Interviewer: The target is the small ribosomal subunit protein eS24 from a Thermoprotei archaeon: MSSPKWTFEITKERENKLIGRKELLVLIKHVGMGTPARYEVRERIAKAFNIPIDLVYVRSLRTEYGKGESIAEVHIYNDPKRALAFEPEHIRIRNLPPEERKKVLEAKRRG

The starting nanobody, numbered sequentially along its chain, is: EVQLVESGGGLVQAGGSLRLSCVASGITIDRNITAWYRQPPGNERDWVATIYRSLTFYADSVKGRFTVSRDNAKNTLYLQMNSLEPEDTATYYCWDNKNEIWGQGTLVTVSS

Predicted complex (target, then binder):
């Protein structure tokens, strides 16, 4: 909901003009709680920049155990077509909420 | 105290330009995610543009016409609005993500 349990700070940013995406390194502080899920980080970042969520992808999320901190690599695309062209499918699937991810993975198994 | 104050609004004819300013006090905004929003009469507040360091983002309705920028020496956020249309009529607010505060707004009226 709107009561954030964790905070984030963008520690590095650059633009990849060849691909048409922005690449961020994000420090997540979650002392006294578990690591946020990729989709939670995705949603918070999309909301903070007030951009459509289908432009935002958490590429990696690594926890620094003992510190209550995690480091996320985040890609933000200029448009959804660029995201589909360049963000690997397995990354796009990992960025889905659990129920949606389960449906997609089950569909892939059948077909 | 932490405060954002917008200025630069007014009445302008369609096709004209305005530059809005948002002066921050009590905080330094140069490393914050900051944004412009607008609230048309009788409608909800809509996102317009966001700036964070060298990164800028725009709503589709304003791309190519509006430019968000920042002057760190003046601790001021700007919105340059060109090719204004009557649909741009709204109260414009600035927002600072870190402190979760809004400015009090500045009214822009675009006449046809």
């Amino acid at each position: 909901m709107s009561s954030p349990k964790w905070t984030f700070e963008i520690t590095k940013e650059r633009e990849n003009k060849l691909i048409g995406r922005k690449e961020l390194l994000v420090l997540i502080k979650h002392v006294g709680m578990g690591t946020p899920a990729r989709y939670e980080v995705r949603e918070r970042i999309a909301k903070a920049f007030n951009i459509p969520i289908d432009l935002v992808y958490v590429r990696s999320l690594r926890t620094e155990y003992g510190k209550g901190e995690s480091i996320a690599e985040v890609h933000i695309y200029n448009d959804p077509k660029r995201a589909l062209a360049f963000e690997p499918e397995h990354i796009r699937i990992r960025n889905l909420p659990p129920e949606e991810r389960k449906k997609v993975l089950e569909a892939k198994r059948r077909g | 105290e932490v405060q954002l104050v917008e200025s630069g609004g007014g009445l302008v004819q369609a096709g004209g330009s305005l530059r809005l300013s948002c002066v921050a006090s009590g905080i330094t905004i140069d490393r914050n995610i900051t944004a412009w929003y607008r609230q048309p009469p009788g409608n909800e507040r809509d996102w317009v543009a966001t700036i964070y360091r060298s990164l800028t983002f725009y709503a589709d309705s304003v791309k190519g016409r509006f430019t968000v920028s920042r002057d760190n020496a003046k601790n001021t956020l700007y919105l340059q609005m060109n090719s204004l249309e009557p649909e741009d009529t709204a109260t414009y607010y600035c927002w600072d993500n870190k402190n979760e505060i809004w400015g009090q707004g500045t009214l822009v009226t675009v006449s046809s």

Designer: Every structure and every verdict on binding here comes from computation, not from experiment.

Interviewer: What happens with Y52->F, in the binder's CDR2?

Designer: Y52 rests against the target's I10 and F49. With phenylalanine there, the design is a better predicted binder and becomes the parent sequence. The ring keeps both partners, so the likely gain comes from removing a hydroxyl that is costly to bury beside nonpolar side chains.

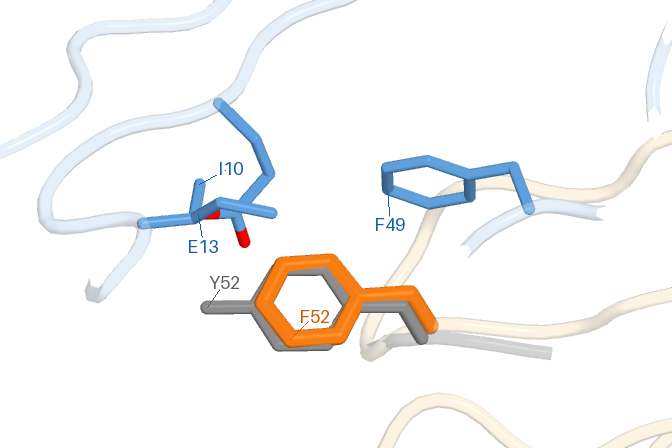
Y52->F beside target I10, E13 and F49, with the old side chain gray, the new one orange and target residues blue. In every panel, a dashed line is a polar contact in that particular model; the text goes by what most predictions agree on, which may be fewer bonds.

Interviewer: And L55->N, in the same loop?

Designer: L55 lies against the target's E13 and K22. The modelled interface deteriorates, so leucine stays. The binder shifts, N55 meets target A85 instead, and binder R53 loses its salt bridge to E13. A small amide is probably a poor cover for the carbon stems of those charged side chains.

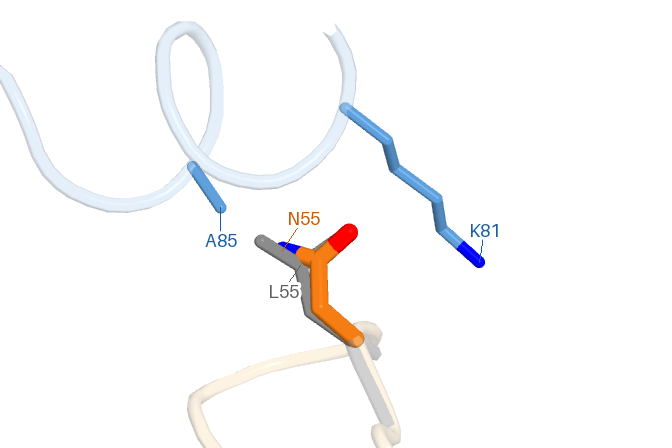
L55->N with target K81 and A85, the old binder laid onto the new pose.

Interviewer: What does N97->W do in CDR3?

Designer: N97 only grazes the target's A48. The prediction is essentially unchanged, and the mutation is not kept. Tryptophan reaches target F8, R44 and A48, and binder L55 picks up target F49, but the added contact brings no evident benefit.

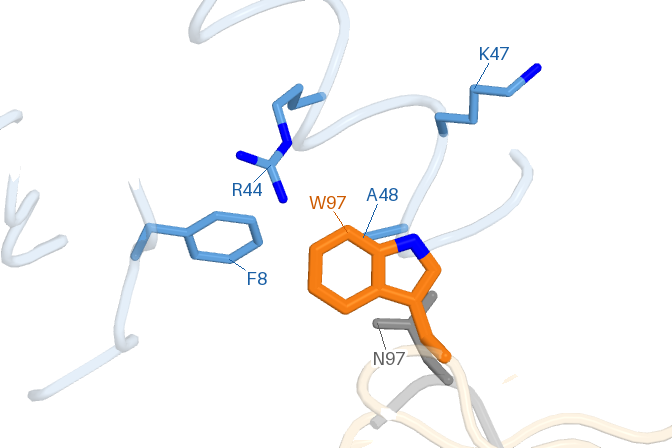
N97->W near target F8, R44, K47 and A48.

Interviewer: How does T50->R fare?

Designer: T50, in CDR2, sits against the target's F49 and hydrogen-bonds to its backbone. Arginine is predicted to weaken binding severely, and we keep threonine. No reliable pose emerges. Presumably a long, charged side chain cannot fit where a short one makes a close backbone bond.

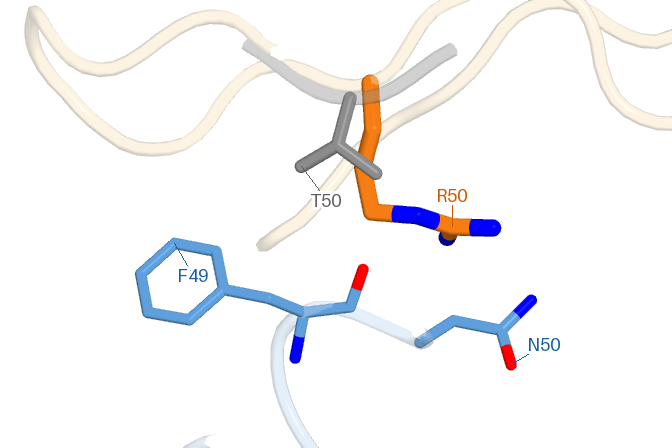
T50->R beside target F49 and N50.

Interviewer: What about F57->R?

Designer: This CDR2 ring touches the target's K22, F49, I51 and I76. The variant comes out behind in the prediction and is dropped. The pose moves, and R57 retains only I51. New contacts elsewhere, including a salt bridge from binder K98 to target E9, apparently cannot replace a ring lying on a largely hydrophobic patch.

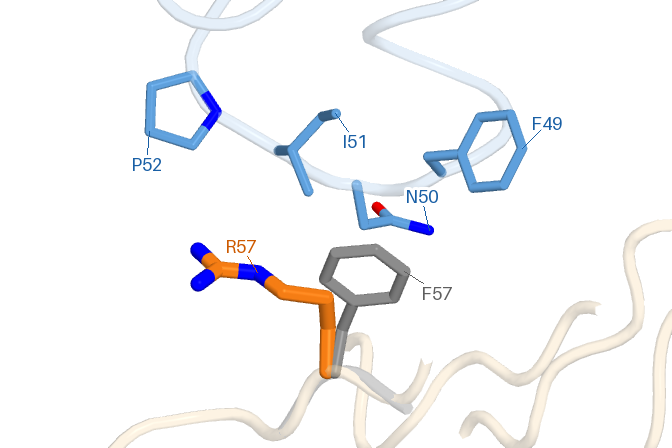
F57->R with target F49, N50, I51 and P52, the old binder laid onto the new pose.

Interviewer: What does the model make of F52->W?

Designer: F52 contacts the target's I10 and F49. Tryptophan underperforms in silico, so the parent sequence stands. It keeps both partners and adds target E13, while the binder's framework W47 gains a hydrogen bond to the backbone of target N50. Those contacts don't explain the loss, though the larger ring may fit awkwardly.

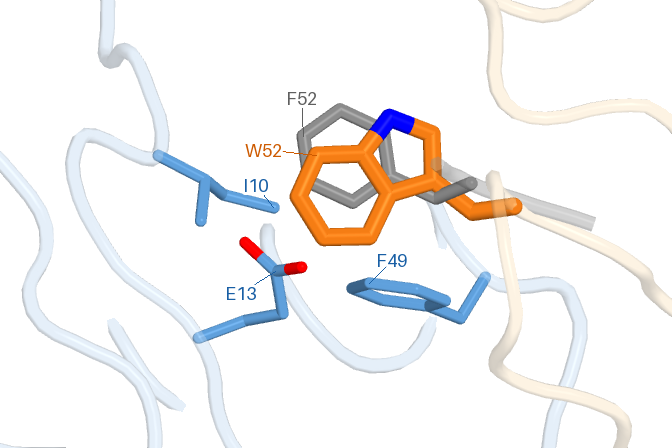
F52->W among target I10, E13 and F49.

Interviewer: And F52->D?

Designer: That replaces the same ring on target I10 and F49. The result is a far poorer predicted binder, which we discard. The model cannot place it with confidence. Aspartate would remove the hydrophobic cover and put a negative charge near the target's E13, both probably unfavorable.

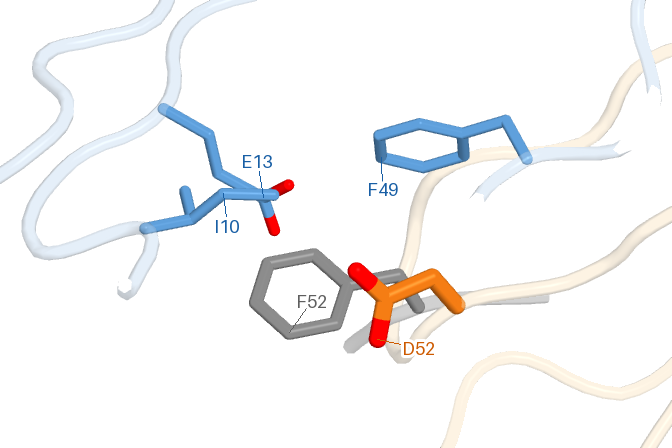
F52->D near target I10, E13 and F49.

Interviewer: This round combines N32->R/T34->L/E100->Q. What follows?

Designer: The first two are in CDR1 and the third is in CDR3, and none of the original residues touches the target consistently. The modelled interface improves, and all three enter the parent sequence. The replacements make no lasting contact either, so contacts offer no explanation. Loop shape or overall charge could matter, but no single mutation can be credited.

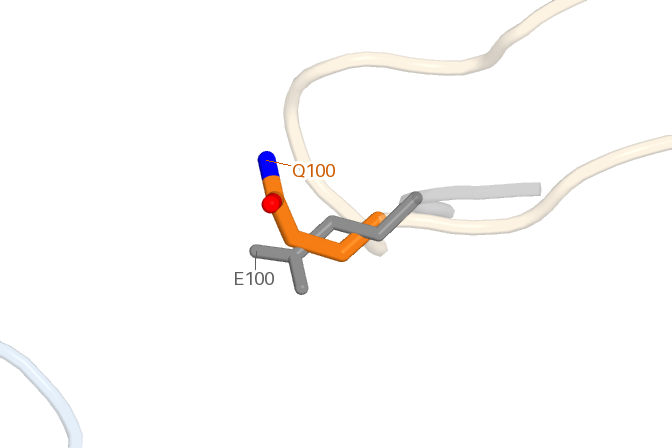
E100->Q, with no target residue close enough to be drawn.

Interviewer: How about R31->G/F52->Y/F57->L?

Designer: In the current parent sequence, CDR1's R31 hydrogen-bonds to the backbone of target I10 and T11 and forms a salt bridge with E13. F52 touches target I10, E13 and F49, while F57 touches K22, F49, I51 and I76. The combination falls far behind in the prediction and is set aside. It has no dependable pose, plausibly because several anchors change at once, though their shares of the loss cannot be separated.

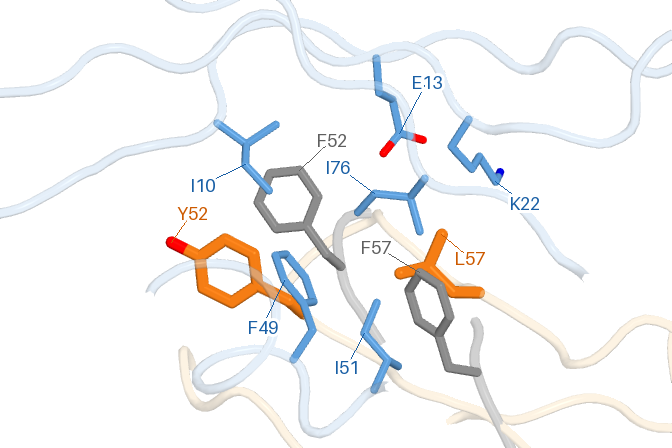
F57->L and F52->Y with target I10, E13, K22, F49, I51 and I76.

Interviewer: What is the effect of I33->Y?

Designer: I33, in CDR1, nestles among the target's F8, I10, A48 and F49. The modelled interface deteriorates sharply, so isoleucine remains. No convincing pose is found. This hydrophobic hollow seems to suit a compact branched side chain and to lack room for a long ring with a polar tip.

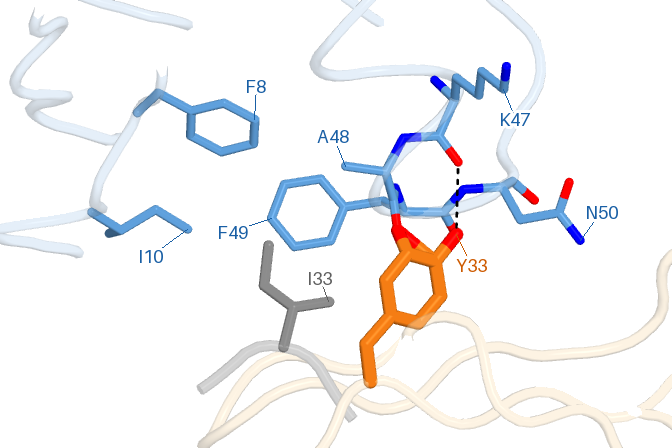
I33->Y amid target F8, I10, A48 and F49.

Interviewer: Where does F57->Q lead?

Designer: F57 still spans the target's K22, F49, I51 and I76. Glutamine underperforms badly in silico and is not adopted. Like arginine, it holds on to I51 alone. Binder L55 again trades target E13 for F49, and the salt bridge from binder K98 to target E9 reappears. Both substitutions suggest that flexible polar side chains cannot stand in for this ring.

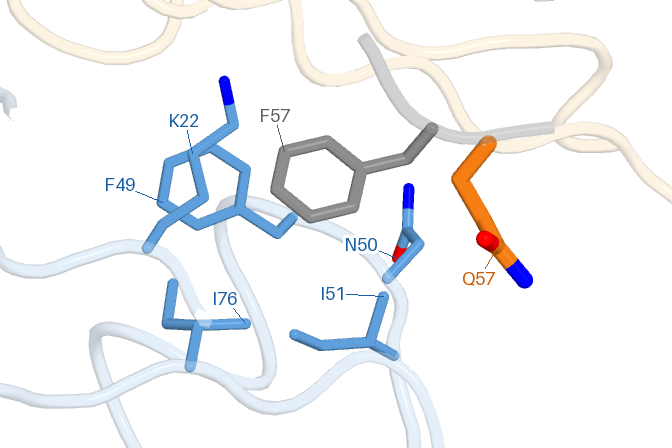
F57->Q beside target K22, F49, I51 and I76.

Interviewer: What about N97->E?

Designer: N97 leans on the target's A48. Glutamate is predicted to strengthen binding and joins the parent sequence. A48 is still its only partner, so the contacts don't account for the gain. Its negative charge may complement the nearby target R44 and K47, although no salt bridge appears. That would fit with neutral tryptophan making no difference.

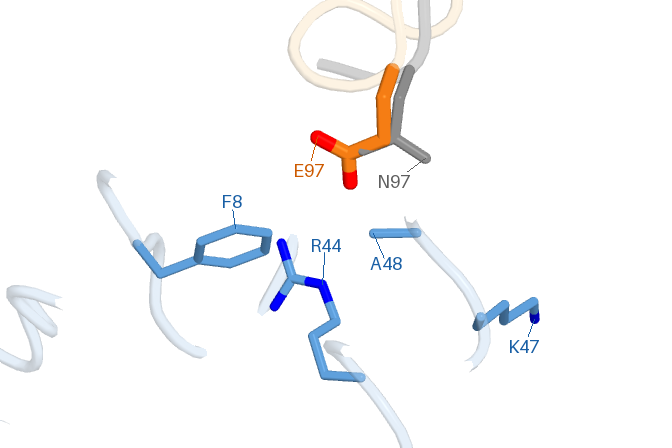
N97->E near target F8, R44, K47 and A48.

Interviewer: How does R31->K turn out?

Designer: R31 lies against target T11, bonds to the backbone of I10 and T11, and pairs with E13. The lysine version is a poorer predicted binder, and arginine is retained. K31 makes no consistent contact with the target. Charge alone seems insufficient: arginine's broad guanidinium group can donate hydrogen bonds to several partners in a way lysine's tip cannot easily match.

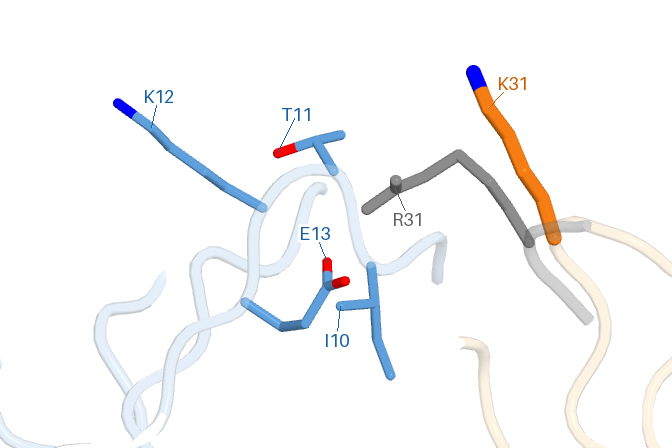
R31->K alongside target I10, T11, K12 and E13.

Interviewer: And T50->V/F52->L/F57->T, all in CDR2?

Designer: T50 supplies the bond to the backbone of target F49. F52 covers target I10, E13 and F49, and F57 covers K22, F49 and I51. Together the mutations are predicted to weaken binding greatly, and none is kept. The model settles on no trustworthy pose. Losing a hydroxyl and two rings probably strips away much of the grip around F49, but this round isolates no one cause.

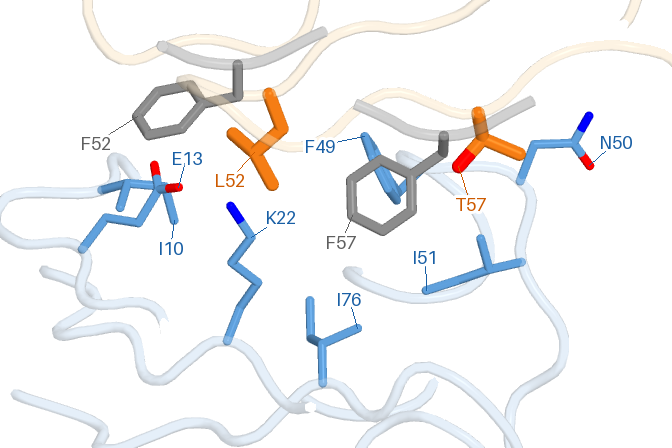
F57->T and F52->L with target I10, E13, K22, F49 and I51.

Interviewer: What does F52->W do on the current parent sequence?

Designer: Here F52 touches the target's I10, E13 and F49. This time tryptophan comes out far behind in the prediction, and phenylalanine stays. W52 keeps all three partners, but binder R31 loses both backbone bonds and its salt bridge to target E13. The bulkier ring may crowd the space that R31 needs.

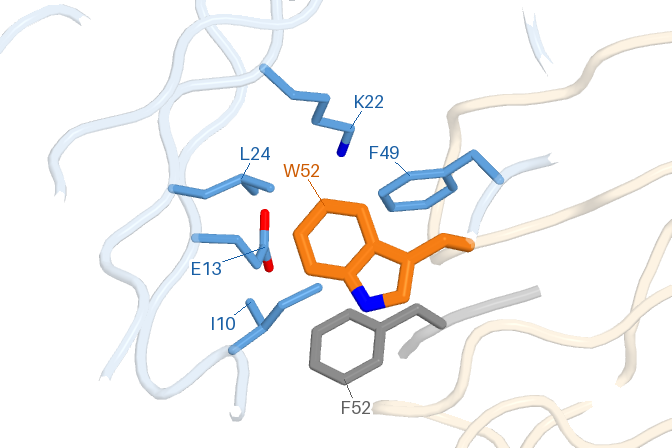
F52->W with target I10, E13, K22, L24 and F49.

Interviewer: And F52->Y on its own?

Designer: This restores the starting residue in place of the ring on target I10, E13 and F49. The modelled interface deteriorates markedly, so the parent sequence is unchanged. Tyrosine touches I10 and F49 and gains a hydrogen bond to the I10 backbone, but binder R31 loses its links to target T11 and E13. The hydroxyl may compete with R31 along that strand, so one new bond comes at the expense of others.

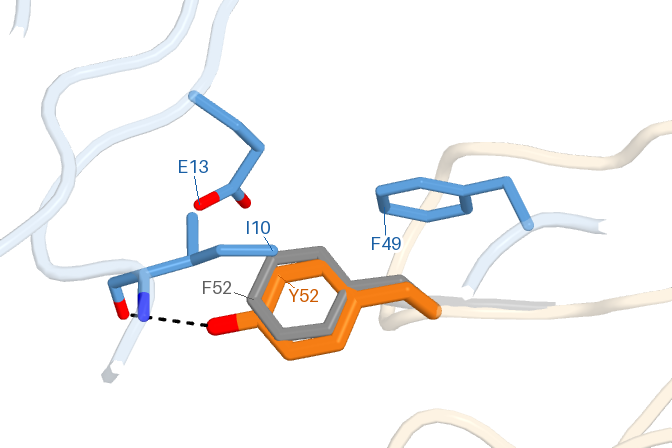
F52->Y next to target I10, E13 and F49.

Interviewer: What happens with L55->F?

Designer: L55 rests on the target's E13 and K22. Phenylalanine outperforms it in silico and is carried forward. The ring keeps both contacts and extends to target R14 and L24. A broad nonpolar face probably covers this stretch of sheet more fully, which agrees with the loss predicted for small, polar asparagine.

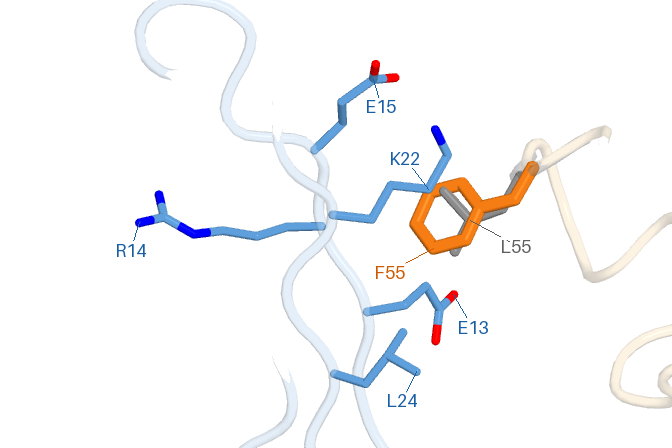
L55->F against target E13, R14, E15, K22 and L24.

Interviewer: Which design is best overall?

Designer: The one carrying N32->R/T34->L/Y52->F/L55->F/N97->E/E100->Q. It is a far better predicted binder than the start, with a confidently modelled interface. Its sequence is: EVQLVESGGGLVQAGGSLRLSCVASGITIDRRILAWYRQPPGNERDWVATIFRSFTFYADSVKGRFTVSRDNAKNTLYLQMNSLEPEDTATYYCWDEKNQIWGQGTLVTVSS

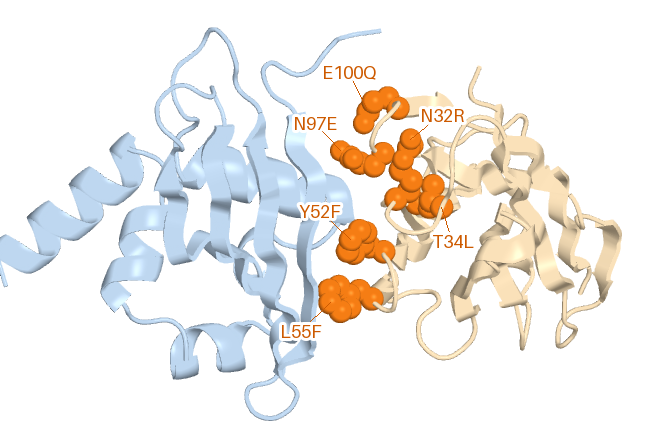
The whole final complex, with the target pale blue, the binder pale orange and side chains that differ from the start as orange spheres.

Interviewer: So what does this target want from a binder?

Designer: The predictions favor a close hydrophobic fit around the target's F49 and I10. On the binder, that means compact isoleucine at 33 and phenylalanine at 52 and 57, with another phenylalanine at 55 spreading across the neighboring sheet.

They also favor precise polar anchors. Binder T50 bonds to the backbone of target F49, R31 to the backbone of I10 and T11, and both R31 and R53 pair with target E13. Framework Y37 and W47 meet target N50, though neither is varied here. Glutamate is preferred at binder position 97, possibly for its charge.

The predictions argue against tyrosine at 33, arginine at 50, lysine at 31, polar replacements at 55 and 57, and added bulk, a hydroxyl or a negative charge at 52. Extra contacts alone do not guarantee better predicted binding, especially when they cost an existing anchor.